Mutations in an antibody Fv modelled against the flagellar protein FliT

The target was FliT from Larsenimonas: MNANVTPRACYQALHKTTEALLSAAREGRFEELTERQQAYQRAFDRVAAIDTALGEADKQFEGKDELIRDVLAMNSELTRLIKEARTSLDKDTAGQQRTDKARLAYLSQSS

The starting Fv, with heavy (H:) and light (L:) chains each numbered sequentially, was: VH: EVQLLESGGGLVQPGGSLRLSCAASGFTPGTLVESWVRQAPGKGLEWVSAIVGFSGSRYYADSVKGRFTISRDNSKNTLYLQMNSLRAEDTAVYYCAKKDLFDYYWGQGTLVTVSS VL: DIQMTQSPSSLSASVGDRVTITCRASQSISKELNWYQQKPGKAPKLLIYAASSLESGVPSRFSGSGSGTDFTLTISSLQPEDFATYYCQQARYPFELTFGQGTKVEIK

Backbone model:
Amino acid sequence: MNANVTPRACYQALHKTTEALLSAAREGRFEELTERQQAYQRAFDRVAAIDTALGEADKQFEGKDELIRDVLAMNSELTRLIKEARTSLDKDTAGQQRTDKARLAYLSQSS
Amino acid sequence: EVQLLESGGGLVQPGGSLRLSCAASGFTPGTLVESWVRQAPGKGLEWVSAIVGFSGSRYYADSVKGRFTISRDNSKNTLYLQMNSLRAEDTAVYYCAKKDLFDYYWGQGTLVTVSS
Amino acid sequence: DIQMTQSPSSLSASVGDRVTITCRASQSISKELNWYQQKPGKAPKLLIYAASSLESGVPSRFSGSGSGTDFTLTISSLQPEDFATYYCQQARYPFELTFGQGTKVEIK
């Protein structure tokens, strides 16, 4: 089905990868955040590429604006959760939590 | 540390043109939204224009449509605002703003004065 | 276009006061509303996003609530550093990130 990649499919992948990243942040599963952010970034780049490659009529689809707004709203919550996690981890000296702090800092630089 | 630095402001006569630049350090392609926001002397914040990072869609306030053009050069990590047919009411401090996955960032602003 | 209306346009308050600022959107923006603080000569600083989510590093005396068209920013106990102008901003329509006219909070 990759031979039939559409704007809708690219945007849906961005939505799903954003949801997955948000889910991991909500559950405090920081060991998953790096891989999920990379999947999100790949989906982001694919959306940007297909949007550049297509004319205006060809890149439109029903529900596009709603999907964009959902992604932006999820990013707002994700930003809050990551920031709160950094603050909490700064107060802790456990080895695993120091590793999680490094993962969160890495995410900031890779964005 | 993420920093935004606006430049290109100055004094210009009505009908003139200016191009504003916003150089970003520490940013990469993949920014969610980049925006221009202005503030006239003693007035509130007014959104001017935006570009959505993953869609490349460009948006303008009604007051500037047809006169202003937002653009981005990813190789230079720089946002631009081309301002044509300037009017006295365009006099303001112009800020660039950026949202990525982690934060909102604002530049320090650059002053544009449109005066006869 | 979405119009954002803040109330009041200005208010005077003393340190320790509870301050409430309201923002109304001309049509529903769900929970997609931000609040900013701006001090003279400085760029705006994000306080609250998604109507009620507190930005990191922002004191817990700030809170936000609301959904749809009506939103509230509350400062539970005003501090000297909180005298500033506050703006709401709608973010439901990513191509039209409009602001309220601002609320100036002054020393009584």

All structures and outcomes below are computed predictions, and no binding was measured.

Round 1. Mutation of E to D at position L:32, in CDR-L1, was predicted to be neutral. The glutamate had no stable target contact, and the shorter aspartate only grazed target S76 and E77. L:R92 and L:Y93 gained contacts with target A73 and R69, respectively, but the starting Fv remained the working design.

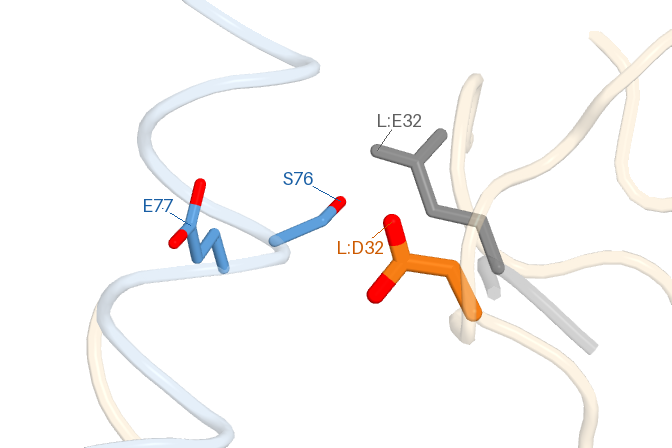
E to D at L:32 near target S76 and E77, with the old binder overlaid on the new pose (old side chain gray, new orange, target residues blue). Each close-up shows one of several predicted models, with close polar atoms joined by dashes; some don't hold up in repeat predictions, and the text doesn't count them.

Round 2. D to N at position H:100, in CDR-H3, left predicted binding unchanged and was not kept. The aspartate had brushed target T79, whereas the uncharged asparagine lay against target S111. L:R92 gained a backbone hydrogen bond to target S76 while H:F102 lost target S108, changes that may have offset each other.

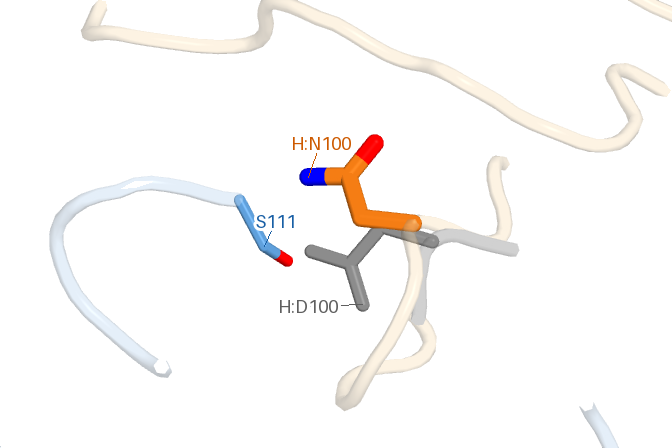
D to N at H:100, with target S111.

Round 3. S to H at position H:55, in CDR-H2, was predicted to be damaging and was discarded. The histidine kept the serine's contact with target Y11 and also reached I68, while H:F102 lost target S111. The added contact brought no benefit, possibly because a ring is too bulky here.

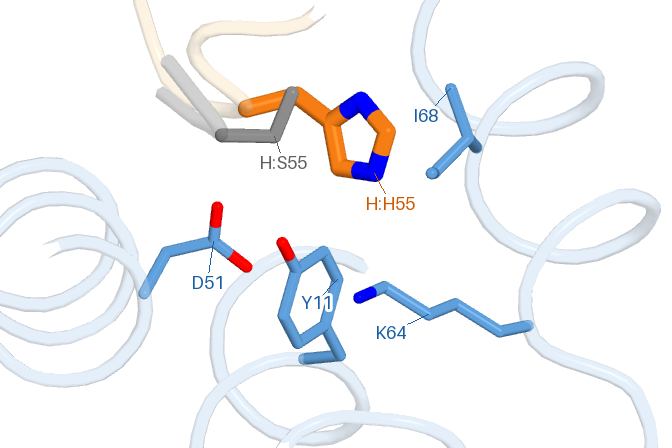
S to H at H:55, with target Y11, D51, K64 and I68.

Round 4. R to Q at position L:92, in CDR-L3, was predicted to be tolerated but was not adopted. The arginine had no persistent partner, and the glutamine only skimmed target A73 and S76, so the charge appeared dispensable at this stage.

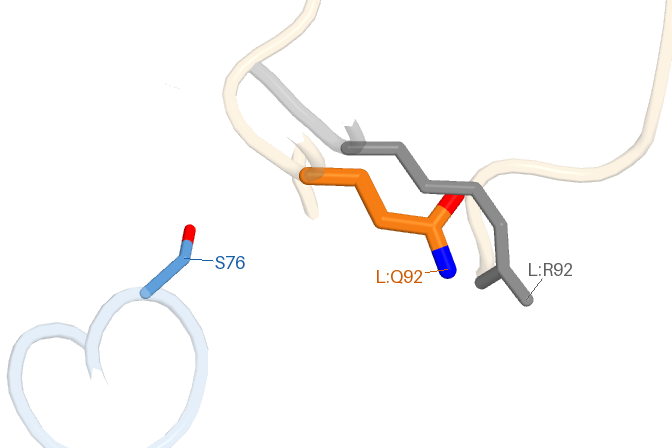
R to Q at L:92 near target S76, with the old binder overlaid on the new pose.

Round 5. With L to F at position H:101, in CDR-H3, predicted binding was improved. The leucine had rested against target N75 and L78, with a backbone hydrogen bond to T79. The phenylalanine kept L78 and that bond, reached Y40 and S111, and made a backbone hydrogen bond to N75. Its larger ring probably filled the hydrophobic space between the target helices more completely. This variant became the working design.

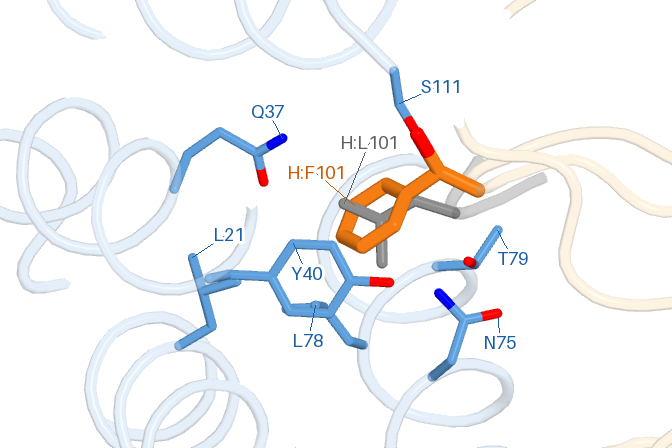
L to F at H:101, with target L21, Q37, Y40, N75, L78, T79 and S111.

Round 6. V to K at position H:52, in CDR-H2, was predicted to be severely deleterious and was rejected. The valine had been in nonpolar contact with target I68, a setting likely to be unsuited to a long, charged side chain. The mutant could not be placed reliably on the target, so its contacts could not be interpreted.

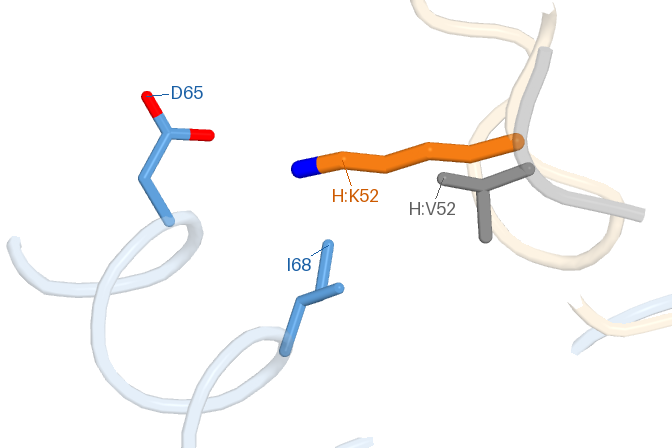
V to K at H:52, with target D65 and I68.

Round 7. E to D at position L:32, now alongside H:F101, was predicted to be neutral. In this background the glutamate had formed a salt bridge with target R80, which the aspartate gave up for marginal contact with S76 and E77. The bridge evidently contributed little, and the working design stayed as it was.

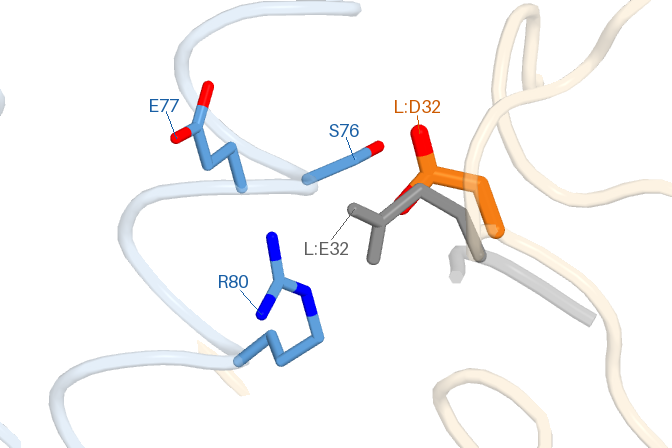
E to D at L:32, with target S76, E77 and R80.

Round 8. Predicted binding was unchanged by E to N at position L:96, in CDR-L3. The glutamate's salt bridge with target R69 disappeared, and the asparagine found no lasting partner. The pairing of L:E32 with target R80 and a backbone hydrogen bond from L:A91 to target S76 were also lost, suggesting that these polar contacts were expendable. The glutamate was retained.

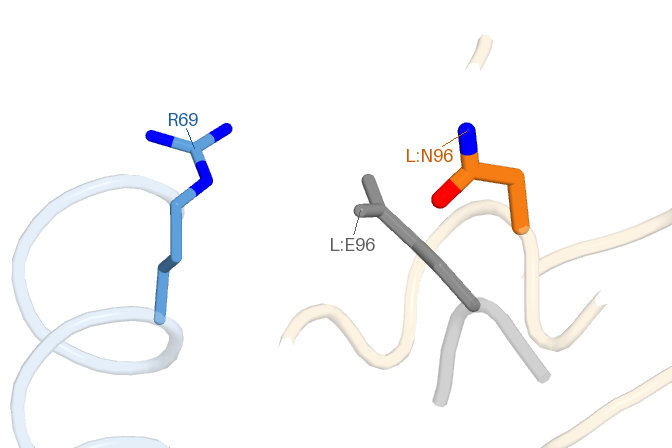
E to N at L:96, with target R69.

Round 9. L to I at position H:32, in CDR-H1, reduced predicted binding and was dropped. The leucine had sat against target N75, whereas the isoleucine made only glancing contact with Y40, F44, L72 and N75. Since the two are equal in size, branching closer to the backbone probably spoiled the fit.

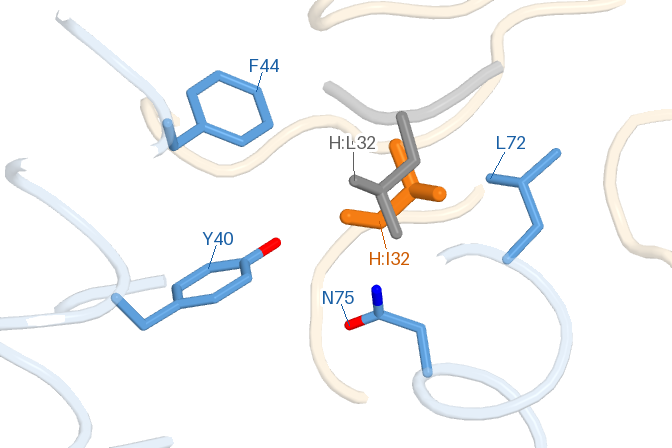
L to I at H:32, with target Y40, F44, L72 and N75.

Round 10. F to I at position H:102, in CDR-H3, was predicted to be advantageous. Both residues contacted target T79, I82, L107 and S108 and made a backbone hydrogen bond to K83. The differences lay elsewhere: H:F101 reached target L21 and Q37, and H:K99 hydrogen-bonded to target T79, although some contacts of H:F54, H:Y59 and the H:F101 backbone were lost. A smaller but still hydrophobic residue may have let the neighbouring ring settle deeper. The mutation joined H:F101 in the working design.

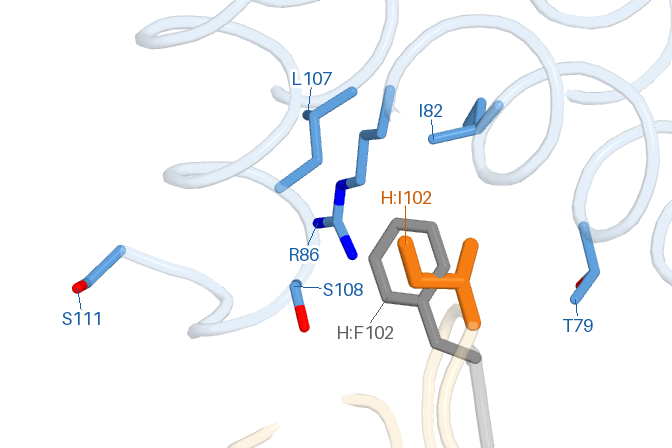
F to I at H:102, with target T79, I82, R86, L107, S108 and S111.

Round 11. F to P at position H:54, in CDR-H2, was predicted to be deleterious. The phenylalanine had spanned target Y11, L14, F44, V47, I68 and V71, of which the proline retained only L14, F44 and V47. A new backbone hydrogen bond from H:S55 to target Y11 apparently could not compensate for underfilling this hydrophobic pocket, and the phenylalanine was kept.

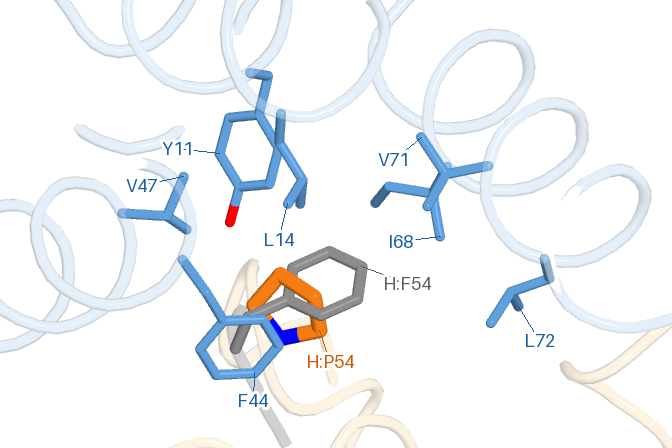
F to P at H:54, with target Y11, L14, F44, V47, I68, V71 and L72.

Round 12. E to W at position L:32 was predicted to be tolerated and was not carried forward. The glutamate had lain against target S76, and the tryptophan covered both S76 and E77. L:K31 gained a salt bridge with target E77, while L:A91 lost its backbone bond to target S76. Together with the aspartate results, this suggested a position indifferent to size and charge.

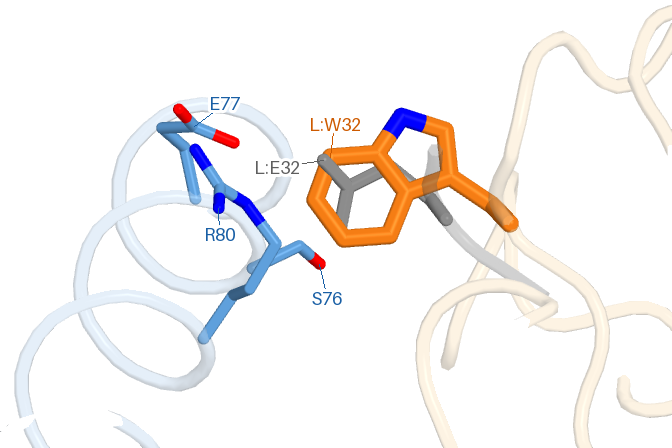
E to W at L:32, with target S76, E77 and R80.

Round 13. Predicted binding was sharply reduced by D to A at position H:103, in CDR-H3, and the mutation was rejected. The aspartate had hydrogen-bonded to target S108 and, in the starting Fv, had formed a salt bridge with K83; the alanine made no sustained contact. H:F101 also shifted, losing target Q37 and regaining T79 and S111. These changes hardly account for so large an effect, and the aspartate may also have supported the loop's shape.

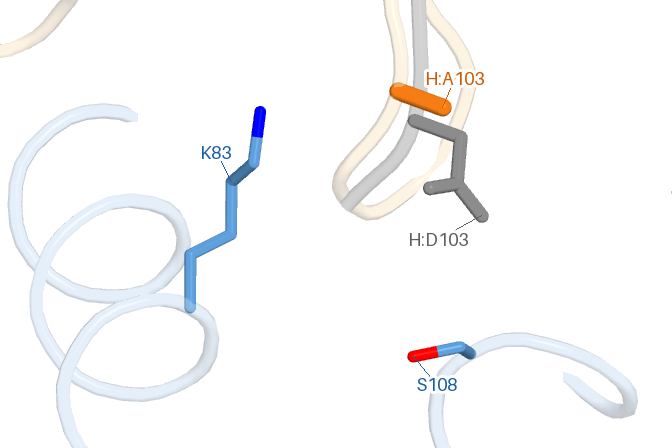
D to A at H:103, with target K83 and S108.

Round 14. S to A at position L:52, in CDR-L2, was predicted to be neutral and was not kept. Neither residue engaged the target consistently, so removing the hydroxyl cost no interaction.

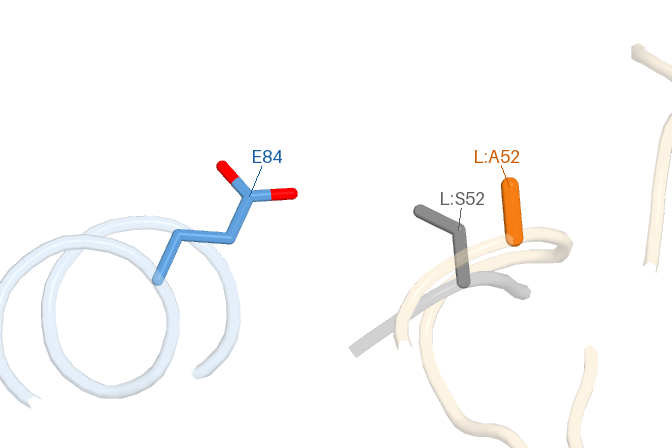
S to A at L:52, with target E84.

Round 15. Y to Q at framework position L:49 left predicted binding unchanged. The tyrosine had leaned on target K83, whereas the glutamine merely brushed T79 and K83, and L:E32 gained a hydrogen bond to target S76. The ring seemed inessential, though it stayed in the working design.

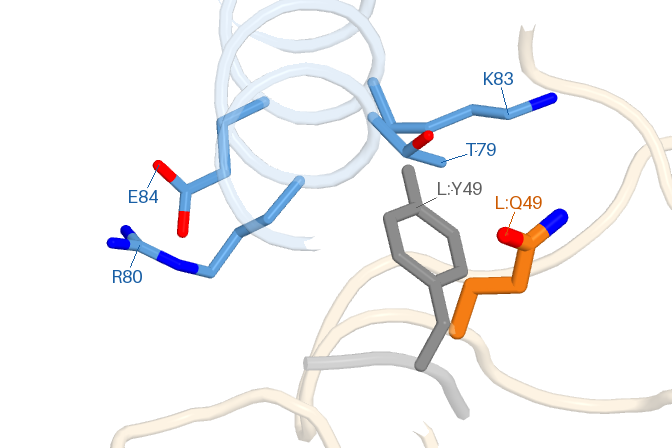
Y to Q at L:49, with target T79, R80, K83 and E84.

Round 16. I to T at position H:102 was predicted to be damaging and was discarded. The threonine kept only target I82, losing the isoleucine's contacts with T79, L107 and S108 and its backbone bond to K83. The contacts lost elsewhere in round 10 returned but did not make up the difference. Threonine was probably too small and polar for a site that favored a medium-sized hydrophobic residue.

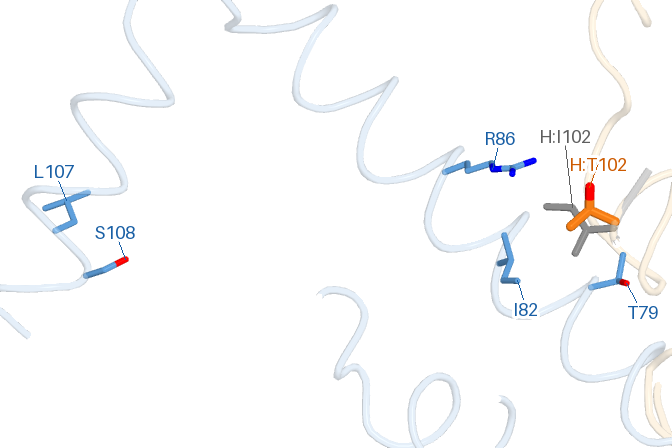
I to T at H:102, with target T79, I82, R86, L107 and S108.

Round 17. F to I at position L:95, in CDR-L3, was predicted to be beneficial and entered the working design. Both side chains contacted target R69 and L72. Elsewhere, H:L32 reached target F44, H:Y59 hydrogen-bonded to target D65 and L:E32 met target E77, while H:F54 lost target V71. Removing the ring may have allowed the surrounding loops to seat more closely.

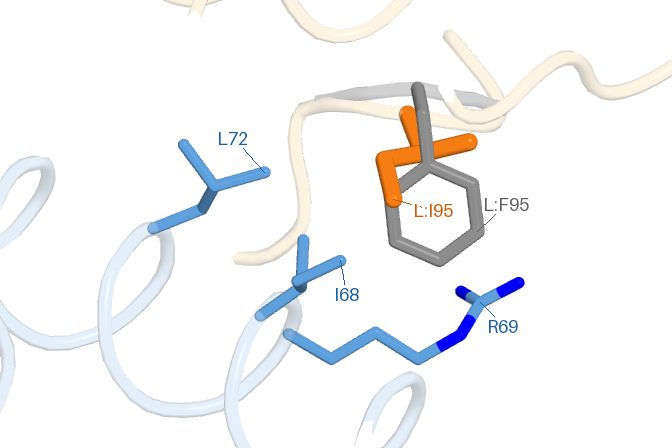
F to I at L:95, with target I68, R69 and L72.

Round 18. S to Y at position H:55 reduced predicted binding and was not adopted. The serine had touched target Y11, but the tyrosine held no stable target contact. As with histidine in round 3, a ring seemed to fit poorly beside the pocket occupied by H:F54.

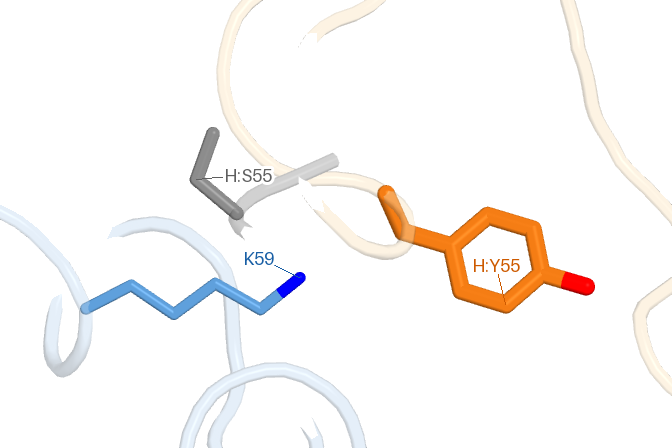
S to Y at H:55, with target K59 and the old binder overlaid on the new pose.

The best design was that of round 17, carrying H:F101, H:I102 and L:I95. Its predicted binding was greatly improved over the start, and its interface was modelled with confidence. Its sequence was: VH: EVQLLESGGGLVQPGGSLRLSCAASGFTPGTLVESWVRQAPGKGLEWVSAIVGFSGSRYYADSVKGRFTISRDNSKNTLYLQMNSLRAEDTAVYYCAKKDFIDYYWGQGTLVTVSS VL: DIQMTQSPSSLSASVGDRVTITCRASQSISKELNWYQQKPGKAPKLLIYAASSLESGVPSRFSGSGSGTDFTLTISSLQPEDFATYYCQQARYPIELTFGQGTKVEIK

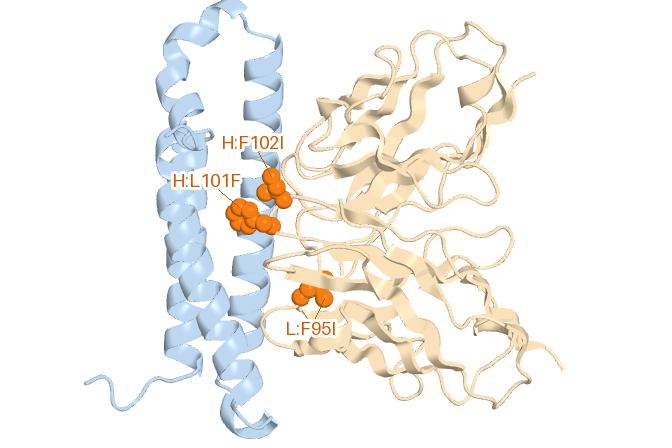
The final complex, with the target pale blue, the binder pale orange and side chains that differ from the start as orange spheres.

Overall, the predictions favored well-fitted hydrophobic side chains against the FliT helices. Aromatic rings were preferred at H:54, in the pocket formed by target Y11, L14, F44, V47, I68 and L72, and at H:101, against target L21, Q37, Y40 and L78. Isoleucine was favored over phenylalanine at H:102, against target T79 and I82, and at L:95, against target R69 and L72. The models also favored keeping leucine at H:32, valine at H:52, a small serine at H:55 and aspartate at H:103, although the last had no steady target contact in the final model.

The light-chain salt bridges to target R69 and R80 appeared to matter little, and the substitutions tried at L:32, L:49, L:52, L:92, L:96 and H:100 were predicted to be neutral. The predictions argued most strongly against lysine at H:52 and alanine at H:103, and also against rings at H:55, isoleucine at H:32, proline at H:54 and threonine at H:102.